Designing a minibinder against a nuclear transport factor 2 family protein from Gammaproteobacteria

Target sequence: MDTHPLDARIDVRAKPVFDIAQFKRLYQTFDNHTLSKLPELYSPSIVFKDPIHELKGLERLTNYYANFCKPDTYCHFEFIDEIVSSNQAFFHWKMHYSHPKINGGKRLTLNGGTLIKFESHIIYHQDFYDMGAMIYQHLPVLGWVVKKINKHMKEQ

Starting binder: MSRAERDREFLRELEREVEERLEEYRRASPNLVEFLVEMGPEPDATPEEVEELRRLAEEALRAPYEAEVARVYAVVGLAARIMAKRNQ

Computed backbone of the complex, before any changes:
């Protein structure tokens, strides 16, 4: 019994297709397995940007990401929304993280977004987040002072 | 206790609490500098590049701290003057 193949001209499944779900799974638990799996998603010629760096090449990206995979750190991305096309995607996320040198090691949440551009692999990755919120979010004293003064003045 | 005594006691306690919070910021700064030095340099940065980033990180954390100190004490000083006048 012969099966009639679909017209090969229209079988887009034969082309390399970037796996969005695999990308999201990679970031849900950010650890040493993440590092070993970067080549599955990223081109060797990846251009990576975030508020701090512009990095070219997968080796540089891997070395940067290693800073987030140490045993006393935690990093997990909760993906909220996405817009996906044939060659790029944007993700809105919350990053849940802890690092011993931030907030006494206690867990924090940072809102942000990621743009990726891809063919079979990611060739461009840019993170958008408020770096100031990451560094300074525990330091506002003025608002607290104003509230204490106002409360005292009203109670008199 | 008179209003004047309550105001003085409040200001004394406020100033102590302000100093504690600002000191917490100051104590956290070296860890934040080290975080920035860990995250900021290119993976193959030279020691000189790392030290330049350290200087920049220290300045980036110092200026916001000094501005916050100035704003906080300006507000505390104003409150103290208002309370002093209302007790005359």
């Amino acid at each position: 019994m012969d099966t009639h193949p679909l017209d090969a001209r229209i079988d887009v499944r034969a082309k390399p297709v970037f796996d969005i779900a695999q990308f999201k799974r990679l970031y849900q638990t950010f650890d040493n397995h993440t590092l070993s799996k970067l080549p599955e998603l990223y081109s060797p010629s990846i251009v990576f940007k975030d508020p701090i760096h512009e990095l070219k090449g997968l080796e540089r990206l891997t070395n940067y990401y290693a800073n987030f995979c140490k045993p006393d750190t935690y990093c997990h991305f909760e993906f909220i929304d996405e817009i996906v096309s044939s060659n790029q995607a944007f993700f809105h996320w919350k990053m849940h993280y802890s690092h011993p040198k931030i907030n006494g090691g206690k867990r924090l949440t940072l809102n942000g977004g990621t743009l990726i551009k891809f063919e079979s692999h990611i060739i461009y990755h840019q993170d958008f987040y408020d770096m100031g919120a990451m560094i300074y979010q525990h330091l506002p004293v003025l608002g607290w002072v104003v509230k204490k003064i106002n409360k005292h003045m009203k109670e008199q | 206790m008179s209003r004047a005594e309550r105001d003085r006691e409040f200001l004394r306690e406020l100033e102590r609490e302000v100093e504690e919070r600002l000191e917490e910021y100051r104590r956290a700064s070296p860890n934040l500098v080290e975080f920035l030095v860990e995250m900021g340099p290119e993976p193959d940065a030279t020691p000189e590049e790392v030290e330049e980033l350290r200087r920049l990180a220290e300045e980036a954390l110092r200026a916001p701290y000094e501005a916050e100190v100035a704003r906080v004490y300006a507000v505390v000083g104003l409150a103290a003057r208002i309370m002093a006048k209302r007790n005359q």

All structures and effects on binding here are computed predictions, and none has been tested by experiment.

1. Binder F10 packs against target K148, I149 and H152. What does adding a hydroxyl with F10Y do? Result: The replacement is predicted to be harmful, and the variant has no reliable bound position. The hydroxyl may be costly to bury in this patch.

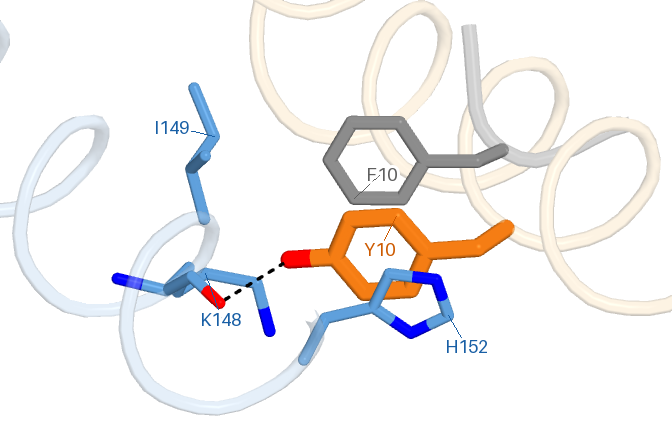
F10Y beside target K148, I149 and H152, with the old side chain gray, the new one orange and target residues blue. Each close-up shows one of several predicted models, with close polar atoms joined by dashes; the discussion ignores those that don't recur across predictions.

2. Binder L61 rests against target Y136. How does L61F fare? Result: Predicted binding is weaker than for the starting design. The model cannot place the variant with certainty, so crowding by the larger ring is only a possible explanation.

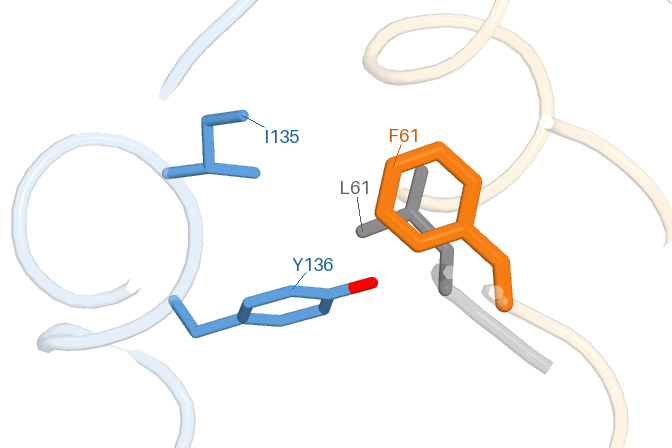
L61F near target I135 and Y136.

3. Binder G40 makes a backbone hydrogen bond to target H53, P43 touches target L55 and N63, and R71 lies against target L142. What follows from G40Y, P43S and R71W together? Result: The variant comes out behind in the prediction, without a clear binding arrangement. The bulky rings or a looser loop could be responsible.

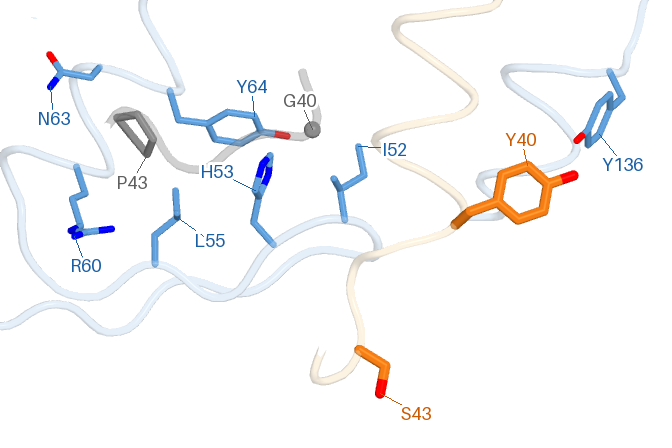
G40Y and P43S laid onto the earlier pose, near target H53, L55, R60 and N63.

4. Binder Y25 touches target L139, and L36 touches target I135. Binder E38 hydrogen-bonds to target N67 and H99 and forms a salt bridge with target K70. What do Y25M, L36V and E38K do? Result: The variant is predicted to bind worse, and its placement is uncertain. Repulsion between the new lysine and target K70 is plausible, although this variant does not isolate it.

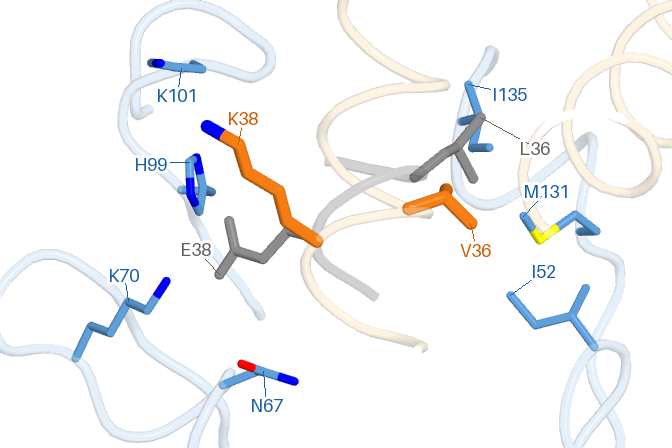
E38K and L36V near target N67, K70, H99, K101 and I135.

5. Binder A60 only grazes target Y136. How does the larger side chain of A60I compare? Result: Predicted binding is weaker, with no well-defined complex. A bulky, branched residue may fit this helical site poorly. The starting binder remains the best design so far.

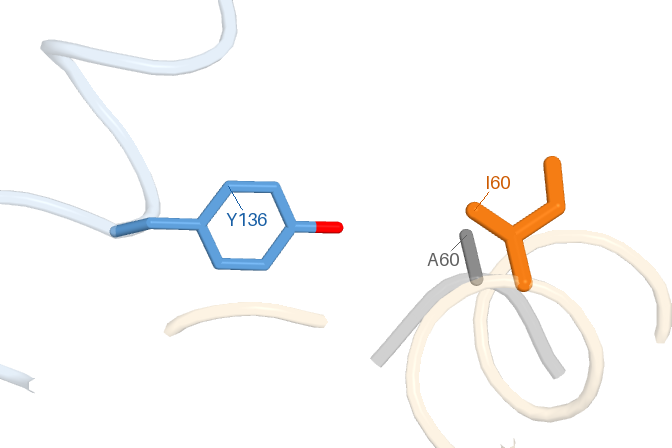
A60I laid onto the earlier pose, beside target Y136.

6. Binder E15 and A28 make no lasting target contact, while M39 touches target Y64, N67 and F68 and makes a backbone hydrogen bond to target H53. What happens with E15L, A28E and M39V? Result: The modelled interface improves, and all three replacements are carried forward. Binder E28 hydrogen-bonds to target H138 and the backbone of N103, and touches target L139. Binder V39 retains the contacts with target H53 and F68, L15 stays out of the interface, and L32 now reaches target I102. The new hydrogen bonds are a plausible source of the gain, but no replacement can be credited alone.

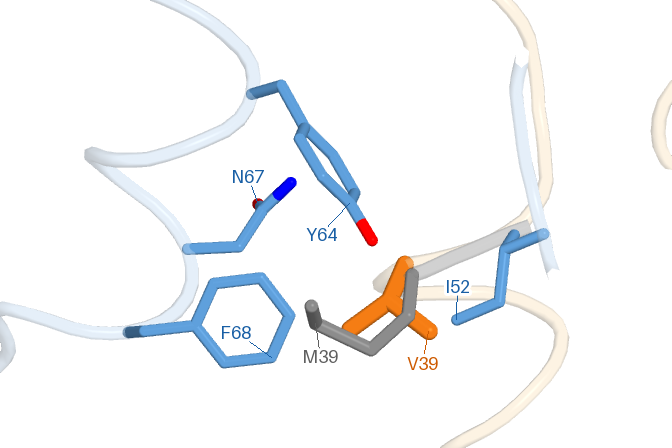
M39V among target I52, Y64, N67 and F68.

7. Binder A79 sits against target I149. What is the effect of A79I? Result: The variant is predicted to bind worse than variant 6, the best design so far. Binder I79 still meets target I149, but binder M83 loses target M153. The extra bulk may nudge the second helix away.

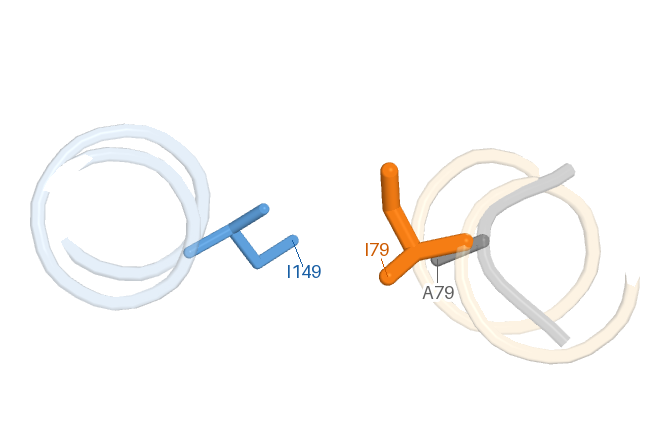
A79I beside target I149.

8. Binder Y25 and L36 touch target L139 and I135, respectively, while binder P30 has no regular partner. How do Y25M, P30A and L36V fare together? Result: The modelled interface deteriorates. Binder M25 touches target Y136 and L139, and V36 meets target I52. However, binder E28 loses its bond to target N103, and binder N31 and L32 lose target K101 and I102. This suggests a shift away from that target loop.

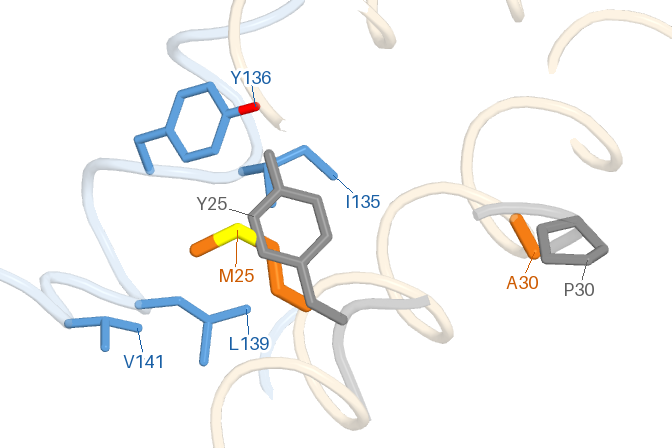
Y25M and P30A near target I135, Y136, L139 and V141, with the old binder laid onto the new pose.

9. Binder E28 hydrogen-bonds to target N103 and H138, L32 contacts target I102 and I135, and E34 lies against target K101. What comes of E28Q, L32A and E34F? Result: Predicted binding is much weaker, and no dependable complex emerges. Losing leucine's packing and two negative charges near target K101 may both contribute.

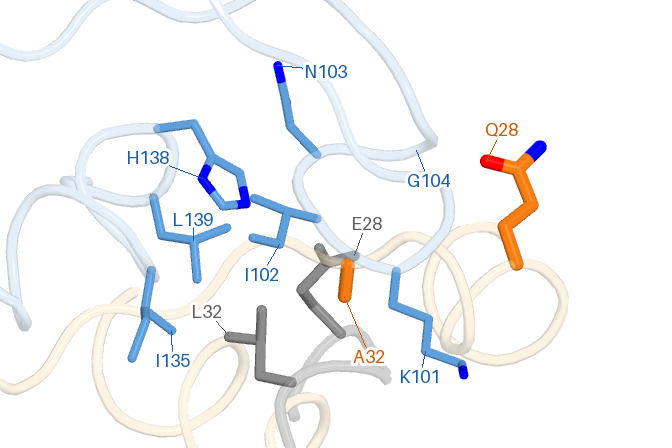
E28Q and L32A laid onto the earlier pose, near target K101, I102, N103, I135 and H138.

10. Binder F10 contacts target K148, I149 and H152, R21 contacts target V141 and W144, and L36 contacts target I135. What do F10D, R21W and L36T do? Result: The variant comes out far behind in the prediction, its position on the target unresolved. Polar residues probably suit the target isoleucines poorly, though the tryptophan could also interfere.

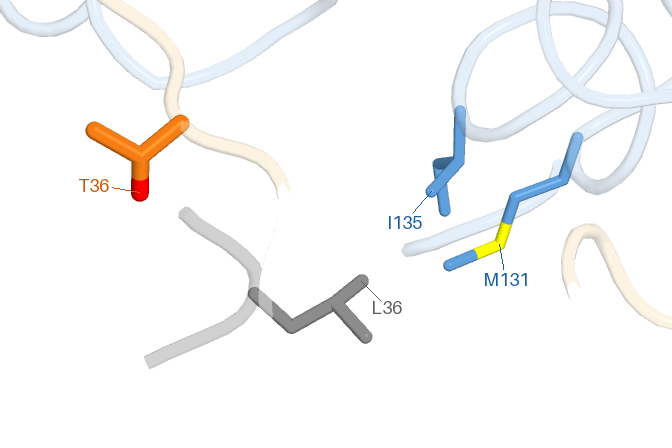
L36T laid onto the earlier pose, near target M131 and I135.

11. Binder A57, in the second helix, has no consistent target contact. How does A57Q fare? Result: It is predicted to be very harmful. The variant cannot be placed reliably, and the contacts offer no explanation. Variant 6 remains the best design so far.

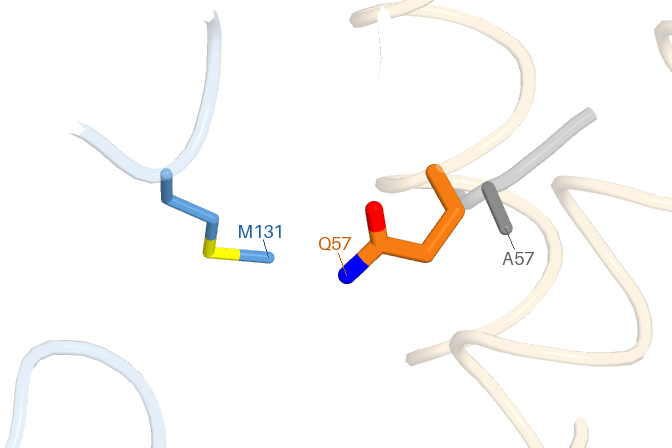
A57Q near target M131.

12. Binder S29 and A57 have no regular target partners, while G40 makes a backbone hydrogen bond to target H53. What happens when S29L, G40A and A57Q are combined? Result: The variant is predicted to bind better and becomes the best design so far. Binder A40 keeps the backbone bond, L29 gains no lasting contact, and Q57 brushes target Y136, while binder E38 loses its hydrogen bond to target H99. These contacts do not explain the gain. The contrast with variant 11 suggests that the effect of A57Q depends on the accompanying replacements.

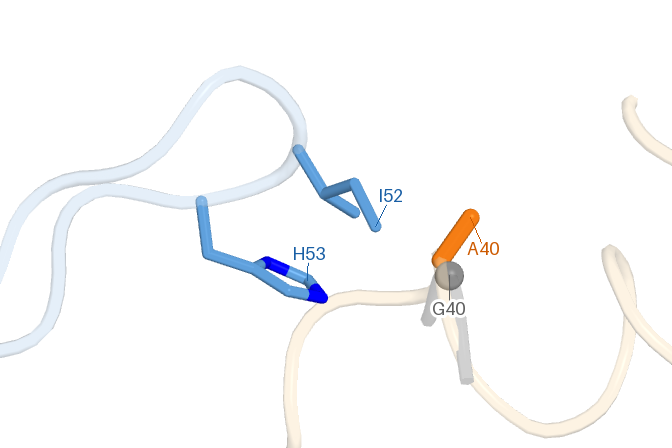
G40A beside target I52 and H53.

13. Binder A60 now makes no persistent target contact. What does removing its methyl group with A60G do? Result: The replacement is predicted to be helpful and is kept. Glycine makes no persistent contact either, so the effect seems indirect. Together with A60I, this suggests that the site favors a very small residue.

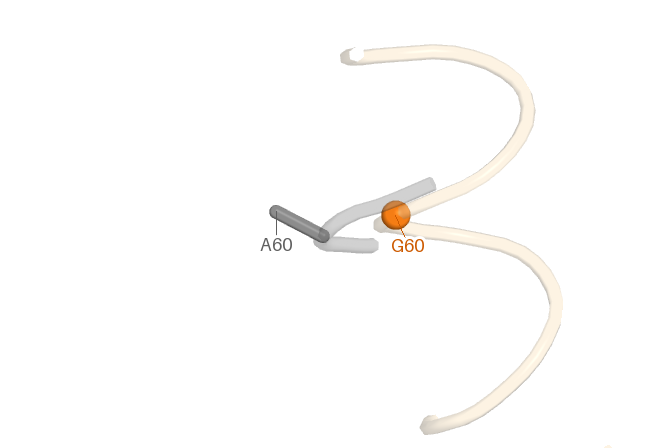
A60G, with no target residue close enough to be drawn.

14. Binder Y25 lies against target L139. How does Y25M fare alone? Result: The modelled interface deteriorates sharply. Methionine still touches target L139, but a flexible chain may give less support than a broad, rigid ring. Y25M may therefore also have burdened variants 4 and 8. Tyrosine stays.

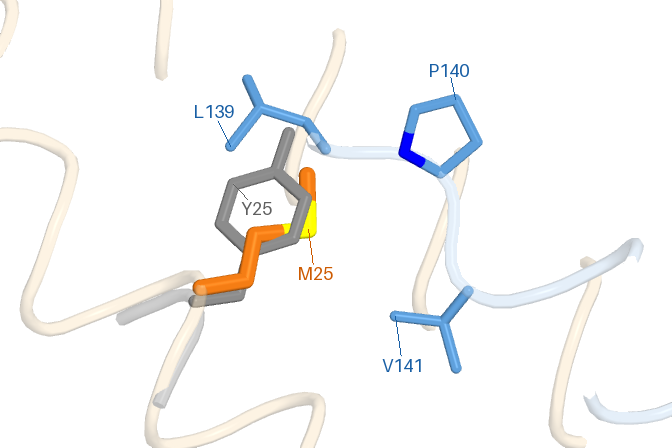
Y25M near target L139, P140 and V141.

15. Binder L36 now only skims target I135 and Y136. How does L36V fare alone? Result: The variant comes out ahead in the prediction and becomes the best design so far. Valine's own contacts remain faint, but binder L32 gains target H138, and binder Q57 hydrogen-bonds to target Y136. The shorter side chain may let these residues settle closer, a benefit possibly absent or masked in variants 4 and 8.

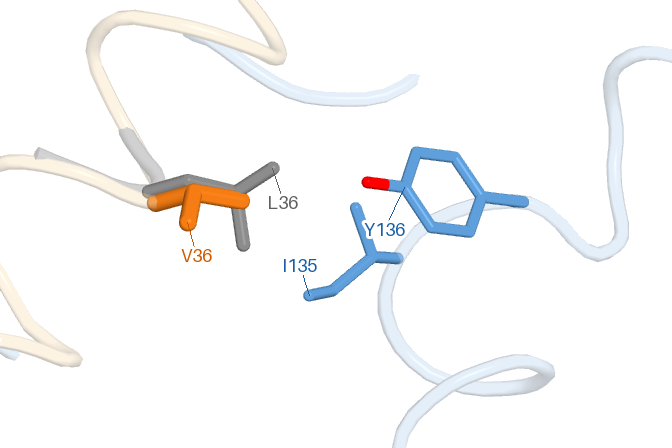
L36V beside target I135 and Y136.

16. Binder L32 nestles among target I102, I135, Y136, H138 and L139. What is the effect of L32T? Result: The variant is predicted to bind much worse, and leucine stays. Threonine keeps only target Y136, and binder E28 loses its hydrogen bonds to target N103 and H138. Leucine probably fills this largely hydrophobic pocket and helps hold the nearby glutamate in place.

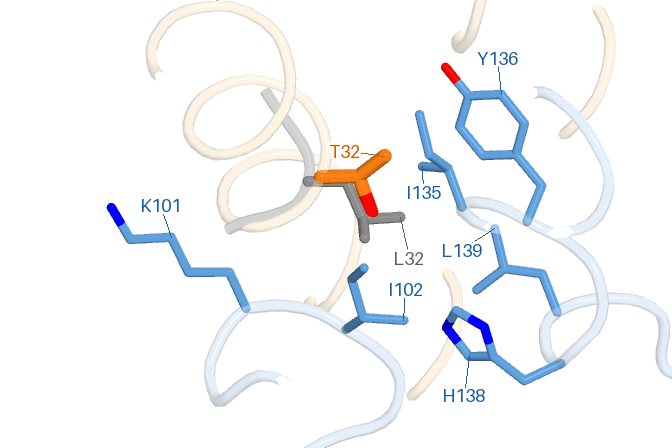
L32T among target K101, I102, I135, Y136, H138 and L139.

The best design overall is variant 15, which is predicted to bind far better than the start and has a well-defined modelled interface. It carries E15L, A28E, S29L, L36V, M39V, G40A, A57Q and A60G.

Final binder: MSRAERDREFLRELLREVEERLEEYRRELPNLVEFVVEVAPEPDATPEEVEELRRLQEEGLRAPYEAEVARVYAVVGLAARIMAKRNQ

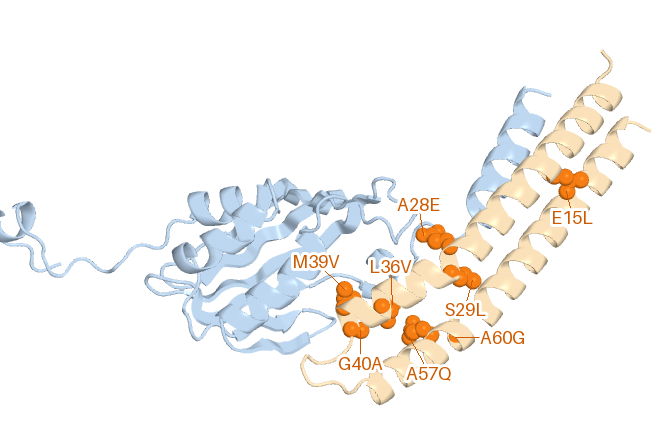
The final complex, with the target pale blue, the binder pale orange and side chains that differ from the start as orange spheres.

The predictions favor a binder that covers the target's hydrophobic surface and adds polar contacts around it. On the first helix, they favor phenylalanine at 10 against target I149, tyrosine at 25 against target L139, and leucine at 32 between target I102 and I135. Binder L14, F35, E68, V72 and M83 also carry the modelled interface, though no variant tests them. Glutamates at binder 28 and 38 appear to suit target N103 and H138, and target K70 and K101, respectively, but the evidence comes from combined replacements. Glutamine at binder 57 can bond to target Y136, yet is favored only alongside other changes.

Elsewhere the predictions favor modest size: valine at binder 36, glycine at 60, leucine at 61 and alanine at 79. They argue against adding bulk at those sites, putting polar groups at 10 or 32, or exchanging the ring at 25 for methionine, and less certainly against a positive charge at 38.